# Reading a minibinder's interface with a DUF2946 protein, swap by swap

The target is a DUF2946 domain-containing protein from unclassified Betaproteobacteria. Its binding site spans helices, strands and loops, mixing nonpolar side chains with polar ones, including several arginines.

Target sequence: MDEAVRRALARWPGVPAVYGWLALDRRGEWRLRNPASGAFERIGNAALRAVIARNYAADARGAWYFQNGPQRVYARLESTPLVYRRDGDAFRDHCGRLAGSIRGAWVDAPGALYLAGVHGVGVLDDRDLQAVSALLEDRHGAGLDAGFDWAALAPGEVWLRVAAARRIALGPVARDALEAQFGFVSEPTA

Starting minibinder, 91 residues: MSERERRKQELFEKIFNLFMREAKEFLKENNIEVSDDDFEEIEREARDYAEDQAEIFLDDDGEIDEPPIQWLIYIYLKSYISFYRRLFRFR

Predicted starting complex, target first:
């Protein structure tokens, strides 16, 4: 979090938080509600996206917010608090940070992939699913068949190759259980 | 004046002017009358906000896109003015 933001918060600790203005989609795009139209419009401005990314944090409830100076602007999450992209041989979140050591991987029935990195849990941007599927192995190290049924995934059946000498088991997850399993709030309220 | 300080002053003035414009429009649209003292408080808040935001944006090379910044200012003002409306009667 930026130092100027910390100073603003210390100066003005009583500014009410706001809800229903900021959203994060499954592709890591920030959207802000246009007050005139009510529509959630994509924030394309690089400087503003960078400021939001540097000042994005969670409270004790697991609800995530952008610290807009002294004001918390809570985010509605389409999926998870972070969204990952494949970046060379690494993963990078929508805030531009490397995921670091991947400590967990899960797939839901529709085939979305979730990763737990050093900064938290994130859904993999669907544009990277094909590239990342090449890192999936059966228990014997062989690649998976193209028609694999993710809804029937059993523990230990599929592994994700995260480094040349390291793979982690891919676990099933229900899409409606993400909040409880990973301890976040997708639609925060006052 | 250094290049860094000139850039910060430009950002400050842009953000301050946007804040004051949004504040005046918000008061007008909601039929809120404020005393001269209350308006001076809004102006002081605008200066503090603009100083903080100019410092934050100074670390980025990109231009400020006015519509998203205006919307963040609007959201801030909505909370700020609603908070003050409850605690201090606008006159």
């Amino acid at each position: 979090m930026d130092e100027a933001v910390r100073r603003a918060l210390a100066r003005w600790p009583g500014v009410p938080a706001v809800y229903g203005w900021l959203a994060l989609d499954r592709r890591g795009e920030w959207r802000l509600r246009n007050p005139a139209s009510g529509a959630f419009e994509r924030i394309g401005n690089a400087a503003l996206r960078a400021v939001i990314a540097r000042n994005y944090a969670a409270d004790a409830r697991g609800a995530w917010y952008f610290q807009n100076g002294p004001q918390r602007v809570y985010a509605r999450l389409e999926s998870t608090p972070l969204v990952y992209r494949r970046d060379g041989d690494a993963f990078r979140d929508h805030c531009g940070r490397l995921a670091g050591s991947i400590r967990g991987a899960w797939v839901d029935a529709p085939g979305a992939l979730y990763l737990a990195g050093v900064h938290g849990v994130g859904v993999l941007d669907d544009r990277d699913l094909q590239a990342v599927s090449a890192l999936l192995e059966d228990r014997h190290g062989a690649g998976l068949d193209a028609g694999f049924d993710w809804a029937a995934l059993a523990p230990g059946e599929v592994w994700l190759r995260v480094a040349a000498a390291r793979r982690i088991a891919l676990g099933p997850v229900a899409r409606d259980a993400l909040e409880a399993q990973f301890g976040f709030v997708s639609e925060p309220t006052a | 004046m250094s290049e860094r300080e000139r850039r910060k002053q430009e950002l400050f003035e842009k953000i301050f002017n946007l804040f004051m414009r949004e504040a005046k429009e918000f008061l007008k649209e909601n039929n809120i009358e404020v005393s001269d003292d209350d308006f001076e408080e809004i102006e002081r808040e605008a200066r503090d906000y603009a100083e903080d935001q100019a410092e934050i944006f100074l670390d980025d090379d990109g231009e400020i896109d006015e519509p998203p910044i205006q919307w963040l200012i609007y959201i801030y003002l909505k909370s700020y003015i609603s908070f003050y409306r409850r605690l201090f009667r606008f006159r």

The binder met this site mainly through its second and third helices and the loop between them. Each mutant was made from the best design so far and compared with it. All structures and binding outcomes here are computer predictions, not measurements.

## K78M

The predicted effect of K78M was negative. Lys78, in the binder's third helix, had rested against target Trp21. Methionine keeps a long side chain but drops the charge, and this mutant could not be placed reliably on the target, leaving the cause unclear.

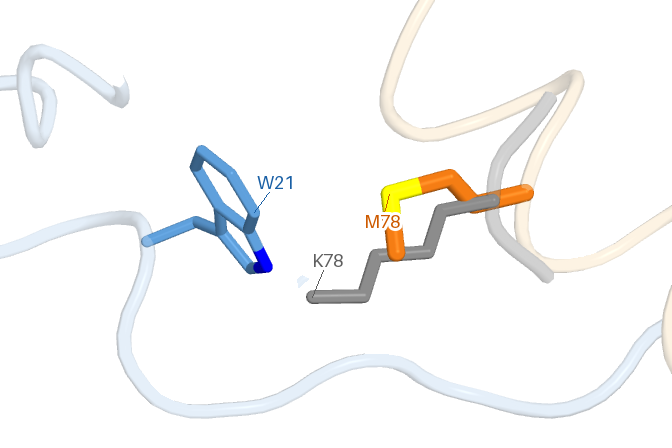
K78M beside target Trp21, with the old side chain gray, the new one orange and the target blue. Each close-up shows one of several predicted models, with close polar atoms joined by dashes; some don't hold up in repeat predictions, and the text doesn't count them.

## Y76F

Y76F was a far better predicted binder. In the third helix, Tyr76 had packed against target Pro70, whereas phenylalanine reached Val15 and Gln71 too. Removing the hydroxyl probably suited the nonpolar surface of Val15 and Pro70.

Elsewhere, binder Glu45 and Tyr49 engaged target Trp12, while binder Ile75 lost its backbone hydrogen bond to target Gln71 and Lys78 eased away from Trp21. The swap was carried forward.

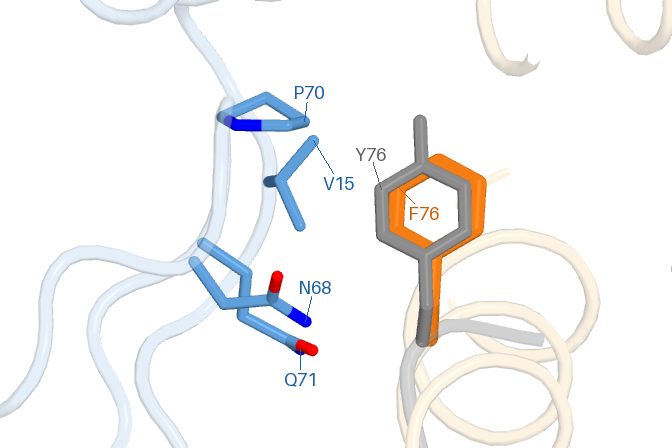
Y76F with target Val15, Asn68, Pro70 and Gln71.

## E63Y

E63Y was predicted to be severely damaging. Glu63, in the binder's loop, had made a backbone hydrogen bond with target Asn45, but tyrosine only grazed Asn45 and Ala47. Binder Phe57 and Ile69 also lost their respective contacts with target Ala47 and Leu48, suggesting that the bulky ring unsettled nearby packing.

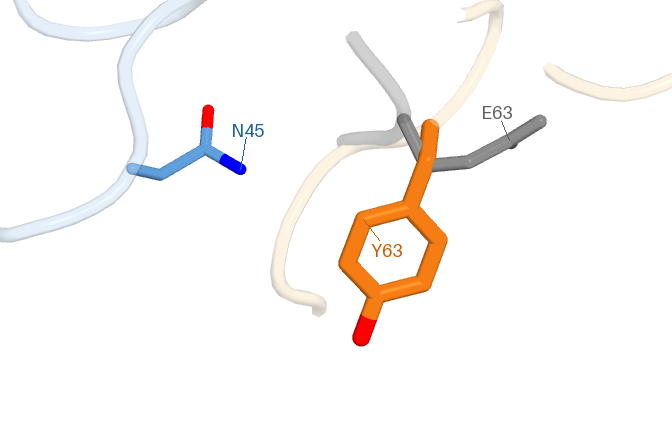
E63Y next to target Asn45.

## D60E

D60E was expected to be a stronger binder. Asp60, also in the loop, had touched target Ala47 and formed a salt bridge with Arg54. Glutamate kept both and added packing against Ala50 and Arg54, plausibly because its extra methylene brings more surface to the target helix. Binder Glu55 also gained a salt bridge to target Arg7. Y76F/D60E became the best design so far.

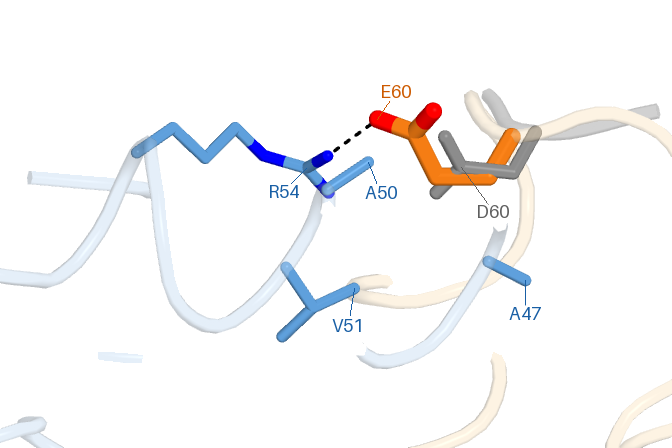
D60E with target Ala47, Ala50, Val51 and Arg54.

## D48R

D48R gave a poorer predicted binder. Asp48, in the second helix, had packed against target Arg11 and Trp12 and formed a salt bridge with Arg11. Arginine kept the packing but put two positive charges close together, probably turning attraction into repulsion.

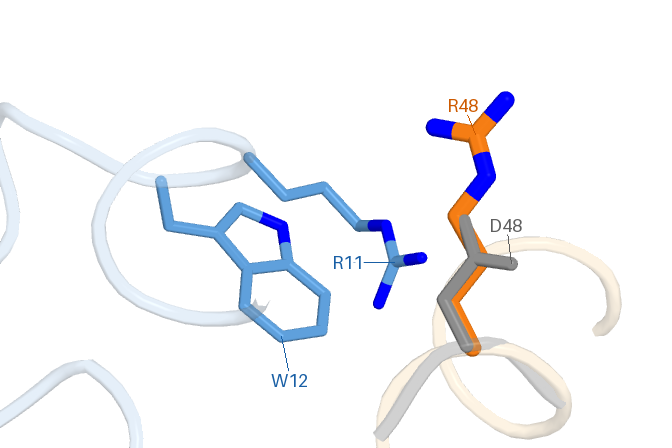
D48R beside target Arg11 and Trp12.

## F57Y

F57Y was predicted to be tolerated, with little change. Either ring at this second-helix position packed against target Ala47, Leu48 and Val51, so there seemed to be room for a hydroxyl. The salt bridge from binder Glu55 to target Arg7 disappeared without evident cost. Phe57 stayed.

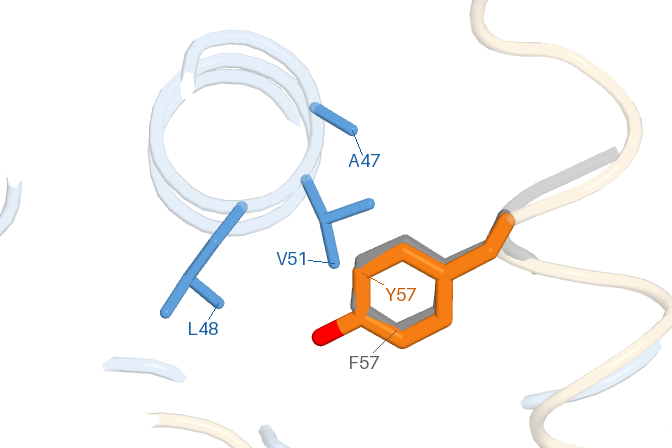
F57Y with target Ala47, Leu48 and Val51.

## K78D

With K78D, the predicted effect was strongly negative. By now Lys78 only brushed target Trp21, as did aspartate, and other contacts were both gained and lost, so the interface offers no clear explanation. Since methionine also fared worse, lysine's positive charge may matter in a way that direct contacts do not reveal.

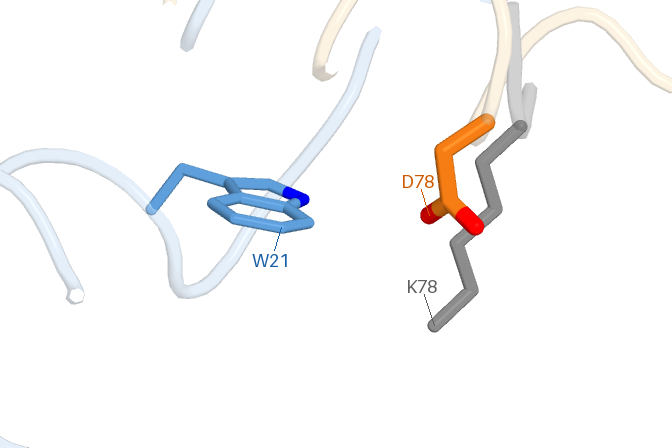
K78D near target Trp21.

## W71H

W71H left predicted binding essentially unchanged. Trp71, in the third helix, had lain against target Leu32, Asn34, Pro35 and Glu41. Histidine kept all but Glu41, and binder Lys78 settled back against target Trp21. A smaller aromatic ring apparently sufficed, but with no gain, Trp71 was retained.

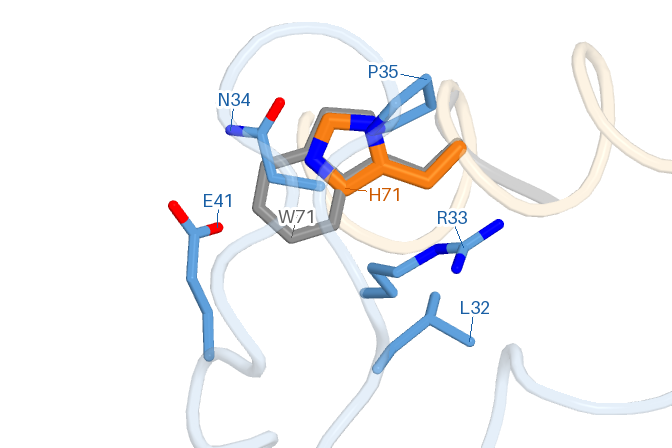
W71H with target Leu32, Arg33, Asn34, Pro35 and Glu41.

## P68T

P68T was expected to be a weaker binder. Threonine still touched target Leu48, as this third-helix proline had. However, binder Ile69 lost contact with Leu48, Glu60 with target Ala50, and Ile56 lost its backbone hydrogen bond to target Arg54. Although binder Ile75 regained its bond to target Gln71, proline's compact, rigid ring may have positioned the surrounding residues better.

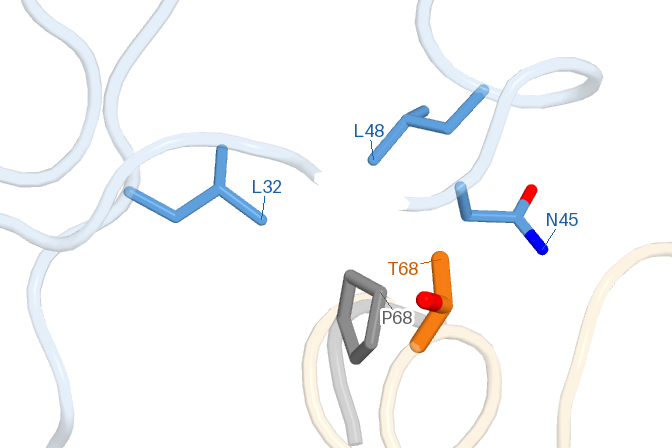
P68T with target Leu32, Asn45 and Leu48.

## F76Y

Restoring tyrosine with F76Y produced a much poorer predicted binder. Phe76 had been packing against target Val15 and Pro70, while tyrosine touched Pro70 and Gln71. Binder Asp48 also lost contact with target Trp12, and gains at Asp65 and Lys78 did not compensate. The hydroxyl thus appeared unwelcome with Glu60 in place too.

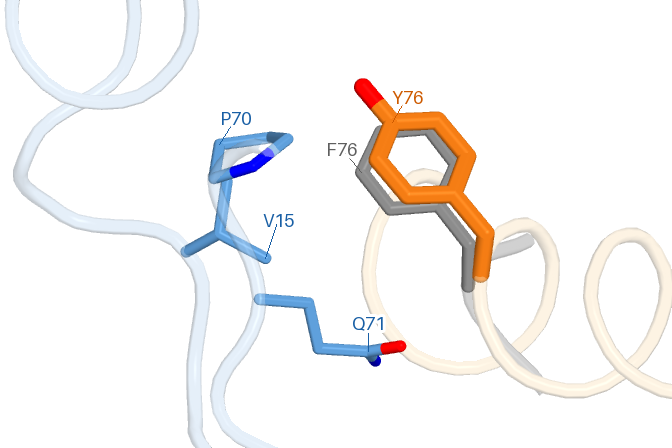
F76Y with target Val15, Pro70 and Gln71.

## F57E

F57E was predicted to be highly damaging. Phe57 had covered target Ala47, Leu48 and Val51, and with glutamate no dependable binding arrangement emerged. Given that tyrosine was tolerated, the likely problem was trading a broad ring for a charge against this hydrophobic patch.

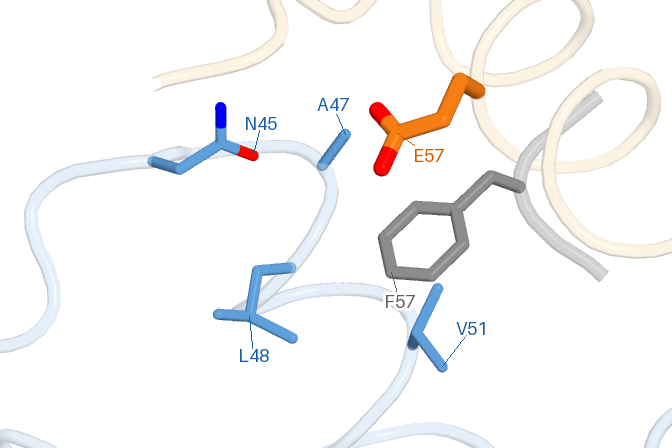
F57E with target Asn45, Ala47, Leu48 and Val51.

## S79G

S79G was expected to be a far weaker binder. Ser79, in the third helix, had hydrogen-bonded to target Gln71, but glycine made only faint contact with Pro16, Val18 and Gln71. Binder Ile75 picked up a backbone bond to Gln71, while Glu55 lost its bridge to target Arg7. Both the missing hydroxyl and glycine's tendency to loosen helices could have contributed.

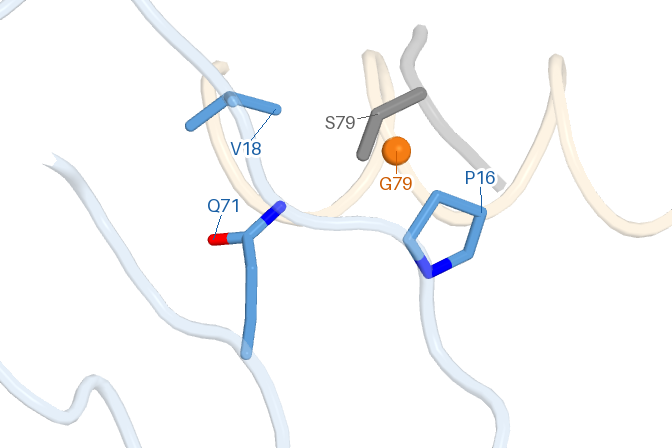
S79G with target Pro16, Val18 and Gln71.

## P68R

The predicted effect of P68R was sharply negative. Pro68 had sat against target Leu48, and the arginine mutant's position on the target was too uncertain to interpret. As with threonine, losing proline's rigidity may have hurt, and a long, charged side chain is an unlikely partner for leucine.

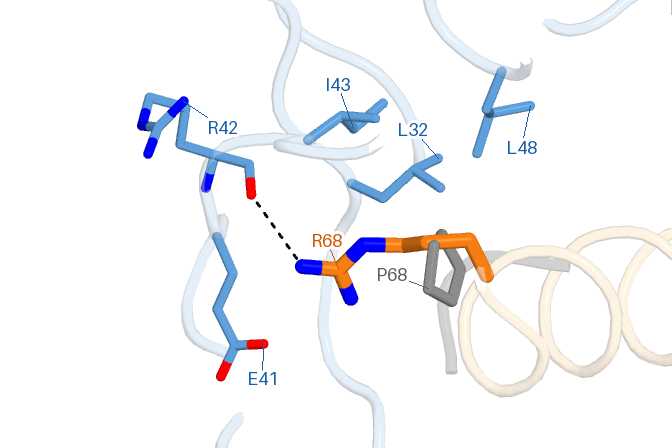
P68R with target Leu32, Glu41, Arg42, Ile43 and Leu48.

## E55D

E55D was predicted to be neutral. Glu55, in the second helix, had touched target Ala4 and paired with Arg7. The shorter aspartate kept the salt bridge and gave up Ala4, a contact that apparently mattered little. Glu55 remained.

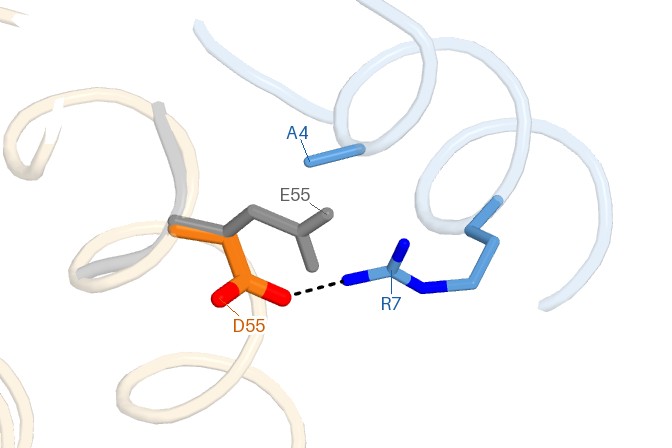
E55D beside target Ala4 and Arg7.

## L72V

L72V made a far poorer predicted binder. From the third helix, Leu72 had reached target Leu32, Leu48 and Phe66, but the valine mutant yielded no trustworthy complex. Valine is also hydrophobic, so its shorter reach or its branching near the backbone, which helices disfavor, may be responsible.

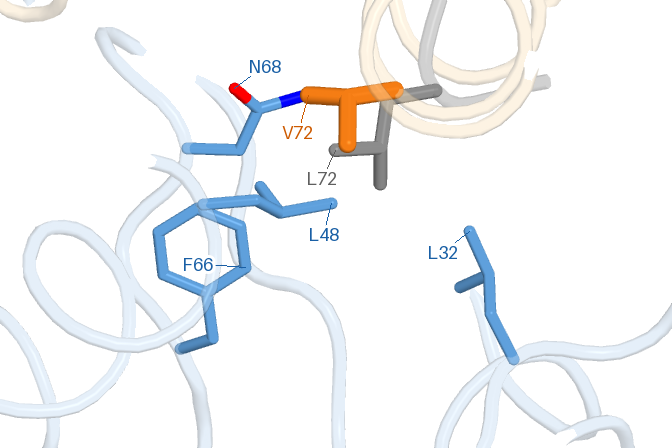
L72V with target Leu32, Leu48, Phe66 and Asn68.

## F76Q

F76Q was predicted to be very damaging. Like tyrosine, glutamine touched target Pro70 and Gln71 but missed Val15, which Phe76 had reached. Both replacements carry polar tips, supporting the inference that this spot prefers a wholly nonpolar side chain.

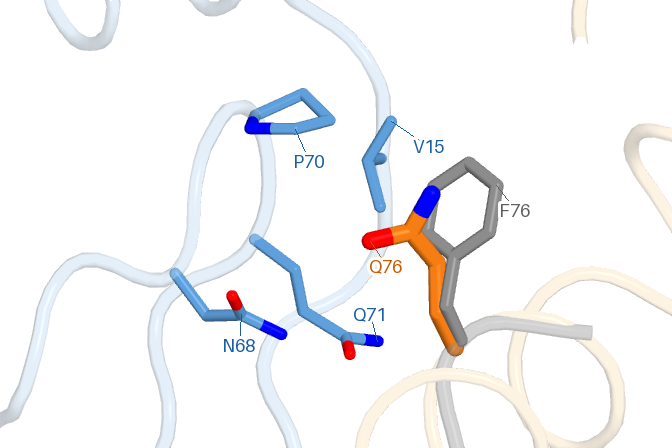
F76Q with target Val15, Asn68, Pro70 and Gln71.

## The final design

The best design overall was Y76F/D60E. It was a far better predicted binder than the starting design, and its interface was modelled with confidence.

Final sequence: MSERERRKQELFEKIFNLFMREAKEFLKENNIEVSDDDFEEIEREARDYAEDQAEIFLDEDGEIDEPPIQWLIYIFLKSYISFYRRLFRFR

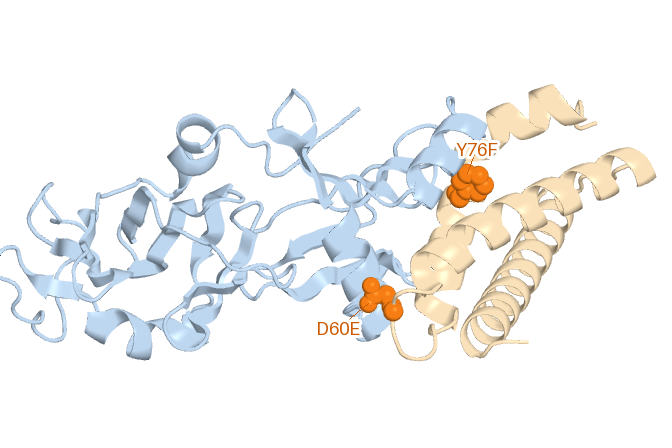
The final complex, with the target pale blue, the binder pale orange and the side chains changed from the start as orange spheres.

## What this target wants

The predictions favor a hydrophobic center: phenylalanine at binder position 76 against target Val15 and Pro70, leucine at 72 against Leu32, Leu48 and Phe66, and an aromatic ring at 57 over Ala47, Leu48 and Val51. Proline is preferred at 68, beside target Leu48, while position 71 accepts tryptophan or histidine.

Around that center, they favor acidic side chains facing the target's arginines: aspartate at binder position 48 for Arg11, and glutamate over aspartate at 60 for Arg54. Either acid serves at 55, near Arg7. Binder Glu63 and Ser79, which hydrogen-bond to target Asn45 and Gln71 respectively, are worth keeping, as is Lys78, though its role is unexplained.

They argue against polar tips at binder position 76, an acid at 57, arginine at 48, valine at 72, a bulky ring at 63, glycine at 79, threonine or arginine at 68, and methionine or aspartate at 78.